# Mutating an antibody Fv against a bacterial thioredoxin domain-containing protein

Target, a bacterial thioredoxin domain-containing protein: MAFPVLDQFRFHHVLAETPGTALVMFTSEGCGSCGHWKRVLTEYQARHPDLAIFEVDAGHDLALAREFHVFHLPALFLFHNGQFHASVQSEAHLERLRAAIAHALAQPAQEAP

Starting Fv, numbered sequentially along each chain: VH: EVQLQQSGAELVKAGASVKLSCPASGLTLSDHVMHWVKQRPEQGLEWIGRIDPYDRETKFDPKFQGKATITADTSSNTAYLQLSSLTSEDTAVYYCARQADISMDYWGQGTTLTVSS VL: DIQMTQSSSSFSVSLGDRVTITCKATEDLLFFLAWYQQKPGSAPRLLISGVTKLQTGVPSRFSGSGSGKDYTLSITSLQTEDVATYYCQQNKKSPLTFGGGTKLEIK

Predicted complex (target, then binder):
Amino acid sequence: MAFPVLDQFRFHHVLAETPGTALVMFTSEGCGSCGHWKRVLTEYQARHPDLAIFEVDAGHDLALAREFHVFHLPALFLFHNGQFHASVQSEAHLERLRAAIAHALAQPAQEAP
Amino acid sequence: EVQLQQSGAELVKAGASVKLSCPASGLTLSDHVMHWVKQRPEQGLEWIGRIDPYDRETKFDPKFQGKATITADTSSNTAYLQLSSLTSEDTAVYYCARQADISMDYWGQGTTLTVSS
Amino acid sequence: DIQMTQSSSSFSVSLGDRVTITCKATEDLLFFLAWYQQKPGSAPRLLISGVTKLQTGVPSRFSGSGSGKDYTLSITSLQTEDVATYYCQQNKKSPLTFGGGTKLEIK
Repeated sequence: MAFPVLDQFRFHHVLAETPGTALVMFTSEGCGSCGHWKRVLTEYQARHPDLAIFEVDAGHDLALAREFHVFHLPALFLFHNGQFHASVQSEAHLERLRAAIAHALAQPAQEAP
Repeated sequence: EVQLQQSGAELVKAGASVKLSCPASGLTLSDHVMHWVKQRPEQGLEWIGRIDPYDRETKFDPKFQGKATITADTSSNTAYLQLSSLTSEDTAVYYCARQADISMDYWGQGTTLTVSS
Repeated sequence: DIQMTQSSSSFSVSLGDRVTITCKATEDLLFFLAWYQQKPGSAPRLLISGVTKLQTGVPSRFSGSGSGKDYTLSITSLQTEDVATYYCQQNKKSPLTFGGGTKLEIK
């Protein structure tokens, strides 16, 4: 399963129009752990179908990668009700990811990059 | 503790094929993209291609399509490089390397391949 | 394909020198740039990932910098064990490509 890919021209518009919680994953062709992360996220979404998941190709969309100060991959960001909420750090495991998302949503929104 | 213990030197006749092995220890191969890199004597490094051993997806430099085949066996925790229709241009050291994040952070010691006429 | 150019193939250097090795790409690499060290008879060793991220066990006299298409590896106070060939490498697009290498030689 592939997630919808956002480029710099659609990113802000699509996310502003997305209700609820959205997770954005920056990936690239050269990212060694991104395949495993996609598998974990596919299973996660099956258990949490109200979470929107989007992908950004950091190797082709340098403007977005620069805007979000991406320096490692994958990079994970949460949006809530159309607004940037948080950067997420997690191991690629279902329970670790659930806990990280729950923790981030319990905090005030961070400043957008 | 992580080791990529590549197979030993090979001497092979032109026109034949060879399969080089890269058994891994201290890591689970299916968790990591594995690369193969060629280095001819007194030359620089050339990327051959890579495999994600979890789903066996591969990518190659176009120069090596048809020449190189990359496979992985997750049950033996081993990556392989097969080279076909060998010529003297294939004489080189061949490295396997694990990718972490966006870089190749762990390399095998290399396998020297010599192709004789 | 992204081409990587290291303008100097070799430098004659003295112990204690500050050495700067340059690497130019045909495209903006953002952070998709690594530096490797290779000594004769040995495999390459990752020194720096993501332009500036020094790897564990690499001496702090090594540093990386750059942006856009232009990148540098710097060594302050060169030591004898730093005599090696240095390669830059991009991991933005397939095929992955290396620079031609810059060899440091003690004069």

All structures and outcomes here are computed, and none rests on a binding measurement.

## Trial 1

Heavy-chain S30A removes a hydroxyl from CDR-H1, where the serine only grazes target R39. In this variant, the binder's predicted hold on the target is weaker. No reliable pose emerges, and so faint a contact does not explain the loss. The starting design remains the current lead.

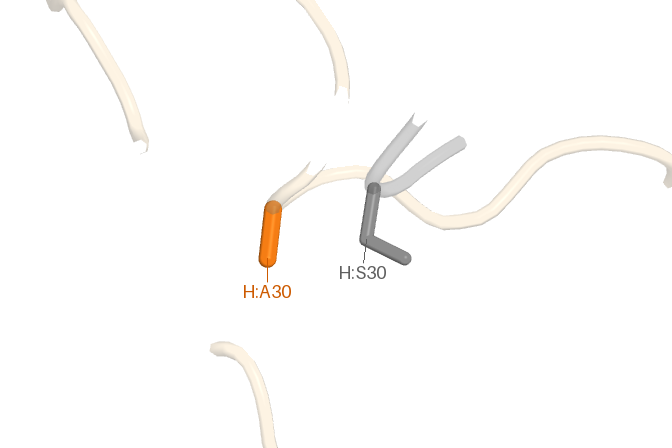
Heavy-chain S30A, with the old side chain gray and the new one orange; target residues, blue in these close-ups, are too distant to appear here. The close-ups each come from a single predicted structure, whose polar contacts are dashed; the discussion ignores those that don't recur across predictions.

## Trial 2

Heavy-chain Y54S is combined with light-chain D28E, F31Y and F32Y. Y54 rests against target R39, while D28 touches target L62 and forms a salt bridge with R66. F31 lies against target V70, F71 and L73, and F32 against S28, A58, G59 and L73.

Incorporating these mutations is predicted to reduce affinity, so they are dropped. The pose is uncertain. Added hydroxyls may suit this largely nonpolar patch poorly, but the lost Y54 ring or longer acid could also be responsible.

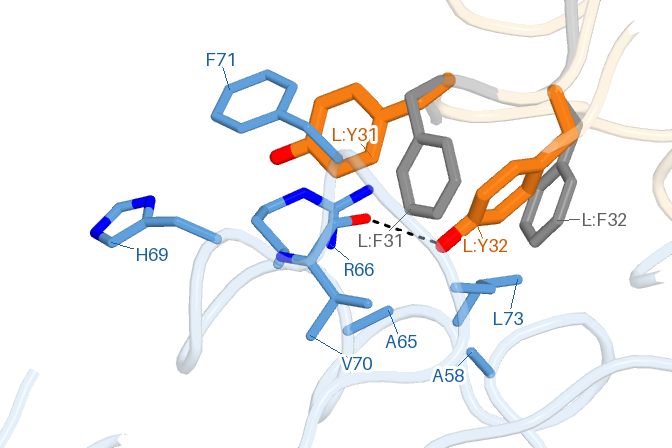
Light-chain F32Y and F31Y near target A58, V70, F71 and L73.

## Trial 3

Heavy-chain R50P and Y54S accompany light-chain L30V and F31Y. In CDR-H2, R50 hydrogen-bonds to the backbone of target E29 and Y54 meets R39. In CDR-L1, L30 leans on target L62 and R66, and F31 covers V70, F71 and L73.

The modelled bond with the target is far weaker than in the current lead, which stays. No dependable pose is found. Proline cannot replace arginine's hydrogen bond and may distort the backbone, though its effect is not isolated.

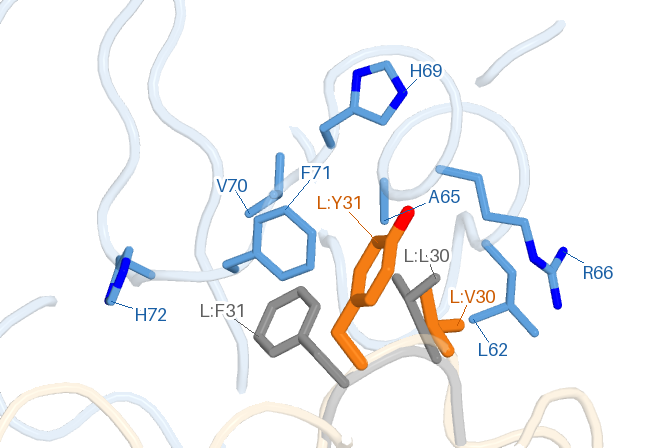
Light-chain F31Y and L30V near target L62, R66, V70 and F71.

## Trial 4

This trial joins heavy-chain R50K and D52N with light-chain F31Y and F32M. R50 bonds to the target E29 backbone, D52 brushes target G35 and R39, and both phenylalanines contact target L73 and nearby residues.

Due to these mutations, the predicted interaction is severely undermined, and none is kept. The binder has no clear placement. F31Y recurs in the weaker variants, but always with other mutations, so it is only a suspect.

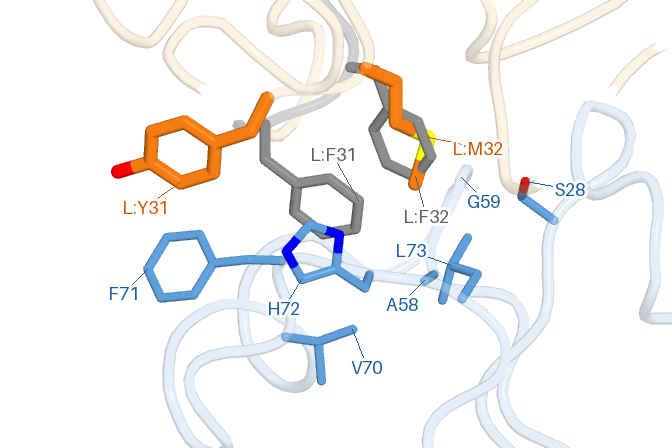
Light-chain F32M and F31Y near target S28, A58, V70 and L73.

## Trial 5

Light-chain L30G removes the CDR-L1 side chain that lies against target L62 and R66. It is expected to raise affinity greatly, and the variant becomes the current lead.

Glycine hardly reaches those helix residues, but hydrogen bonds appear elsewhere. The heavy-chain V33 backbone pairs with that of target G32, and the heavy-chain A100 backbone bonds to target S33. Less bulk, or glycine's flexibility, may let the whole Fv seat more closely.

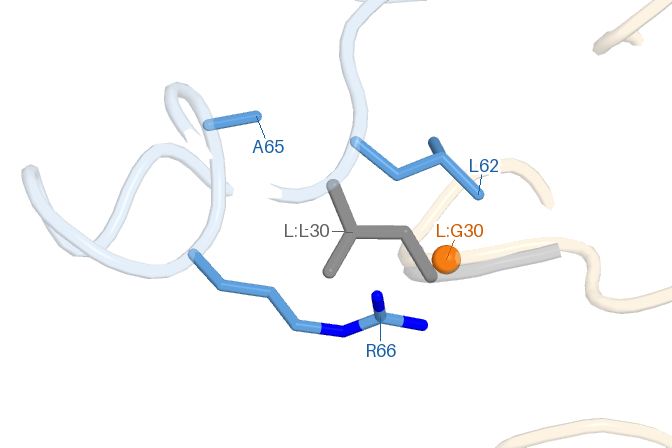
Light-chain L30G beside target L62, A65 and R66.

## Trial 6

Heavy-chain D31R reverses the charge of a CDR-H1 residue resting on target H36. The binder's computed hold on the target is stronger, and the mutation is carried forward.

Arginine still contacts H36. Target R39 gains a hydrogen bond to the heavy-chain S30 backbone and a salt bridge with heavy-chain D52, while heavy-chain Y54 loses contact with target G35. The benefit may come from the loop settling differently once the aspartate is gone.

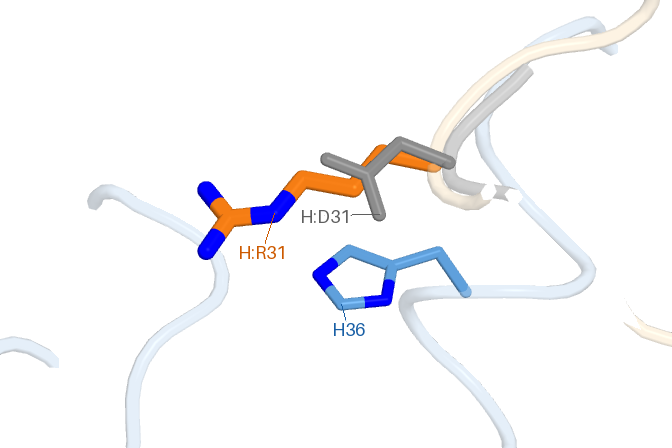
Heavy-chain D31R beside target H36.

## Trial 7

Heavy-chain V33P, Q99H and D101Q come with light-chain G30E. V33 and D101 both make backbone hydrogen bonds with target G32. D101 also touches target H72 and bonds to the L73 backbone. Q99 bonds to the target G30 backbone and touches G32, while light-chain G30 skims target L62 and R66.

Incorporating this set is predicted to cut affinity sharply, and it is discarded. No trustworthy pose results. Proline lacks a backbone NH and glutamate restores bulk at light-chain position 30, but neither can be singled out.

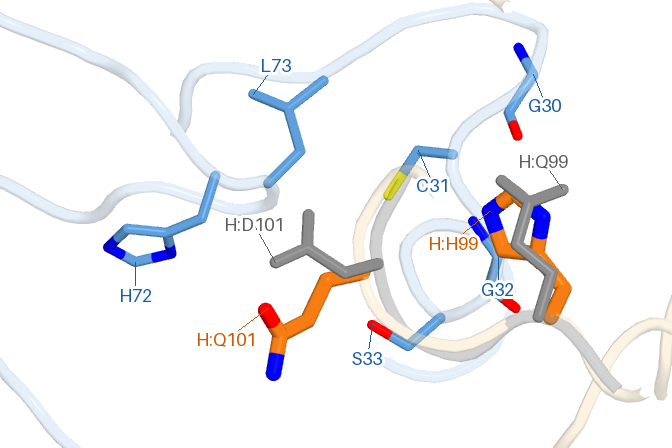
Heavy-chain D101Q and Q99H, overlaid on the earlier design's pose, near target G30, G32, H72 and L73.

## Trial 8

Heavy-chain R50Y replaces the arginine that hydrogen-bonds to the target E29 backbone. The predicted bond with the target is weaker than in the current lead, so arginine stays.

Tyrosine scarcely reaches E29, and the bond between heavy-chain S30 and target R39 disappears. A long, positive hydrogen-bond donor probably suits this acidic loop residue better than a rigid ring.

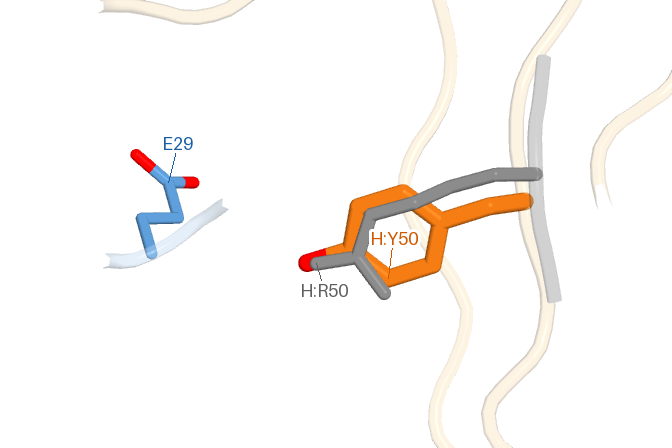
Heavy-chain R50Y beside target E29.

## Trial 9

Heavy-chain Q99N shortens the CDR-H3 amide that bonds to the target G30 backbone and lies against G32. Due to Q99N, the modelled interaction is reinforced, giving a new current lead.

Asparagine keeps both contacts, although heavy-chain A100 loses its backbone pairing with target S33. The contacts do not explain the gain. Perhaps the shorter amide fits this glycine-rich loop with less strain.

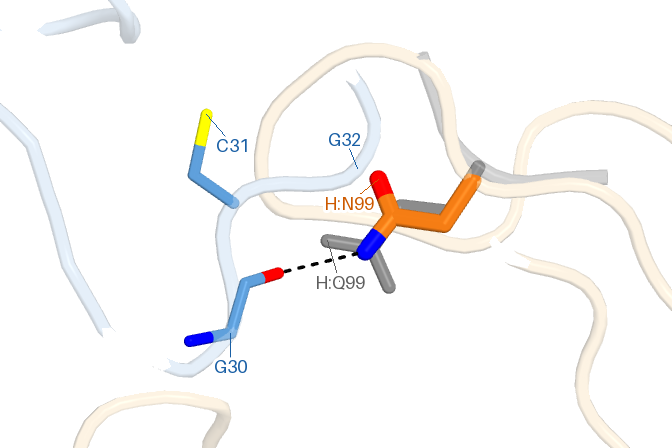
Heavy-chain Q99N beside target G30, C31 and G32.

## Trial 10

Heavy-chain D52V alters the CDR-H2 aspartate that forms a salt bridge with target R39. It is expected to lower affinity greatly and is not kept.

The model finds no convincing pose. Valine cannot pair with arginine, and it may also remove polar support for the CDR-H2 loop.

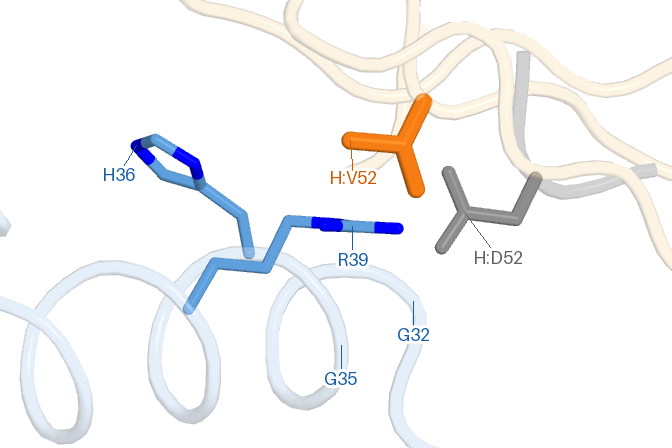
Heavy-chain D52V near target G32, G35, H36 and R39.

## Trial 11

Heavy-chain R31T puts a small, neutral residue where arginine meets target H36. The binder's predicted hold is essentially unchanged, and the current lead keeps arginine.

Threonine also contacts H36. This suggests that the earlier gain owed more to removing aspartate than to adding positive charge.

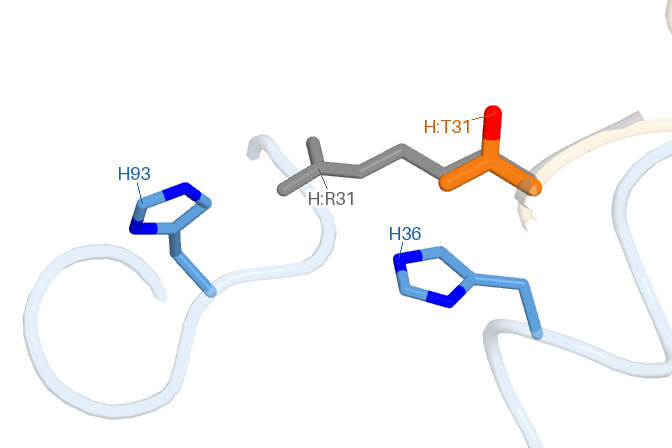
Heavy-chain R31T with target H36 and H93.

## Trial 12

Heavy-chain S30A, H32Y, I102T and S103A are made together. S30 grazes target R39, H32 grazes target G32 and S33, I102 rests on target L73, and S103 has no lasting contact. Incorporating them is predicted to leave affinity about the same, so the current lead stands.

Y32 now lies against target S33, T102 still meets L73, and neither alanine engages the target steadily. Heavy-chain A100 regains its backbone pairing with S33. The mutations may each be mild here, or gains and losses may cancel.

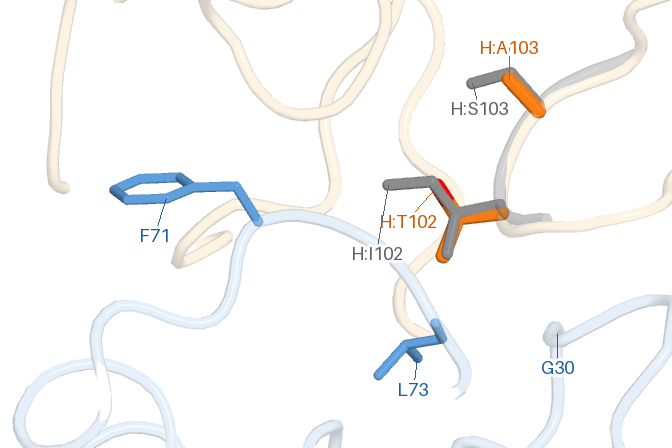
Heavy-chain I102T and S103A near target G30, F71 and L73.

## Trial 13

Heavy-chain R31N and D101L are paired with light-chain F32S and N91T. R31 touches target H36, and D101 engages target G32, H72 and L73. F32 spans target S28, A58, G59, L62 and L73, while N91 bonds to the target G30 backbone.

The computed bond with the target is far weaker than in the current lead, and the set is dropped. The pose is unresolved. Losing a broad aromatic contact along with polar side chains at the center is a plausible cause.

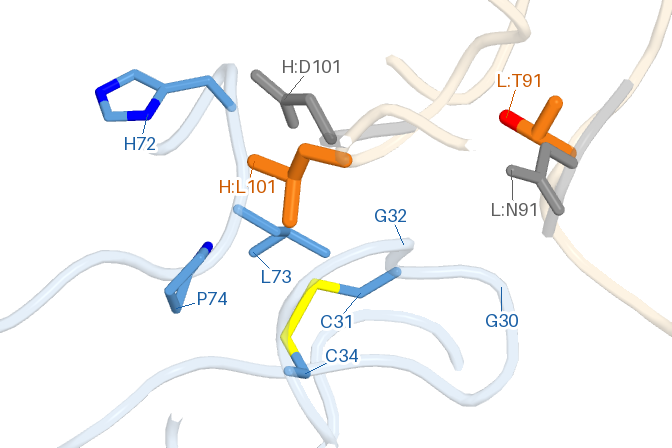
Heavy-chain D101L and light-chain N91T, overlaid on the earlier design's pose, near target G30, G32, H72 and L73.

## Trial 14

Heavy-chain L29I and H32Y join light-chain L29I and T52S. Heavy-chain H32 lightly touches target G32 and S33, and light-chain L29 brushes target L62. The other residues make no persistent contact.

Due to these mutations, the predicted interaction is reinforced, and all enter the current lead. Y32 settles against target S33, and heavy-chain A100 recovers its backbone pairing with S33. Light-chain I29 still only brushes L62, and the others stay clear of the target. Tyrosine's larger ring may help, but it also appeared in trial 12 without a net gain, so credit belongs to the set.

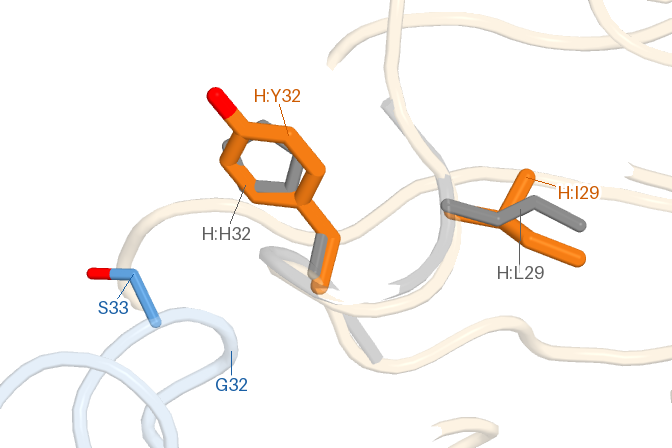
Heavy-chain H32Y and L29I near target G32 and S33.

## Trial 15

Heavy-chain R31Y swaps the arginine against target H36 for an aromatic ring. It is expected to leave affinity roughly intact and is not adopted.

Tyrosine keeps the H36 contact, as threonine did, so this position appears to accept varied side chains.

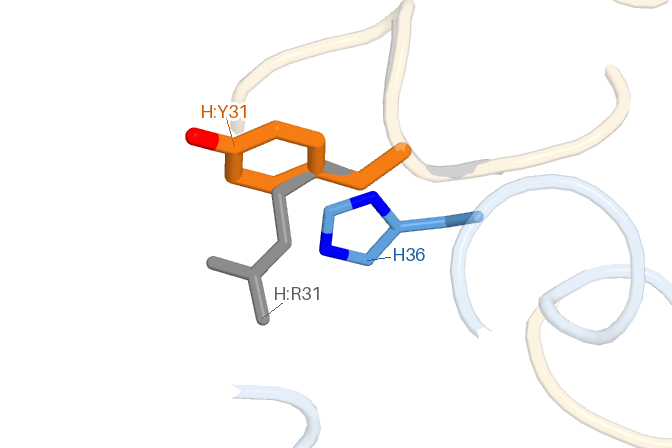
Heavy-chain R31Y beside target H36.

## The final design and what the target favors

The best design comes from trial 14. It carries heavy-chain L29I, D31R, H32Y and Q99N, and light-chain L29I, L30G and T52S. Its interface is confidently modelled, and its predicted binding is far stronger than that of the starting design.

Final sequence: VH: EVQLQQSGAELVKAGASVKLSCPASGLTISRYVMHWVKQRPEQGLEWIGRIDPYDRETKFDPKFQGKATITADTSSNTAYLQLSSLTSEDTAVYYCARNADISMDYWGQGTTLTVSS VL: DIQMTQSSSSFSVSLGDRVTITCKATEDIGFFLAWYQQKPGSAPRLLISGVSKLQTGVPSRFSGSGSGKDYTLSITSLQTEDVATYYCQQNKKSPLTFGGGTKLEIK

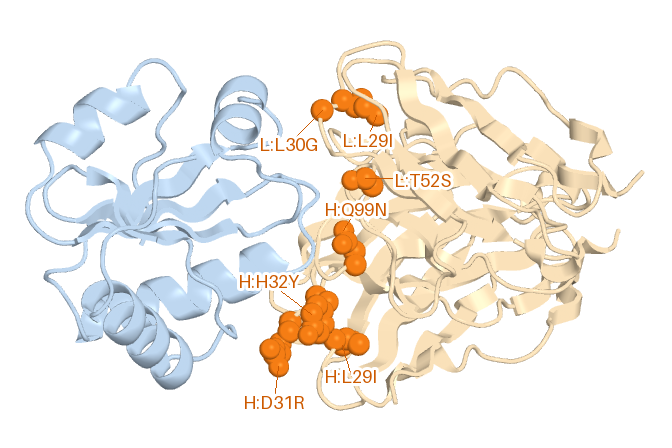
The final complex, with the target pale blue, the binder pale orange and side chains that differ from the start as orange spheres.

The predictions favor a close, hydrogen-bonded fit along target E29 to S33. The backbones of heavy-chain V33, A100 and D101 and light-chain S94 bond to this stretch. Short amides at heavy-chain N99 and light-chain N91 reach the target G30 backbone, and heavy-chain K59 pairs with E29.

On the nonpolar patch around target L73, the favored designs keep light-chain F31 and F32, although neither was changed alone. Beside target L62 and R66, they keep acidic light-chain D28 and prefer glycine to leucine at light-chain position 30. Along the target helix bearing S33, H36 and R39, heavy-chain Y32 and Y54 provide aromatic contacts. Heavy-chain position 31 accepts arginine, threonine or tyrosine, with aspartate less favored.

The predictions argue against tyrosine in place of heavy-chain R50 and especially valine in place of heavy-chain D52, even though neither original residue is among the final model's main contacts. They also discourage changing several central contacts at once.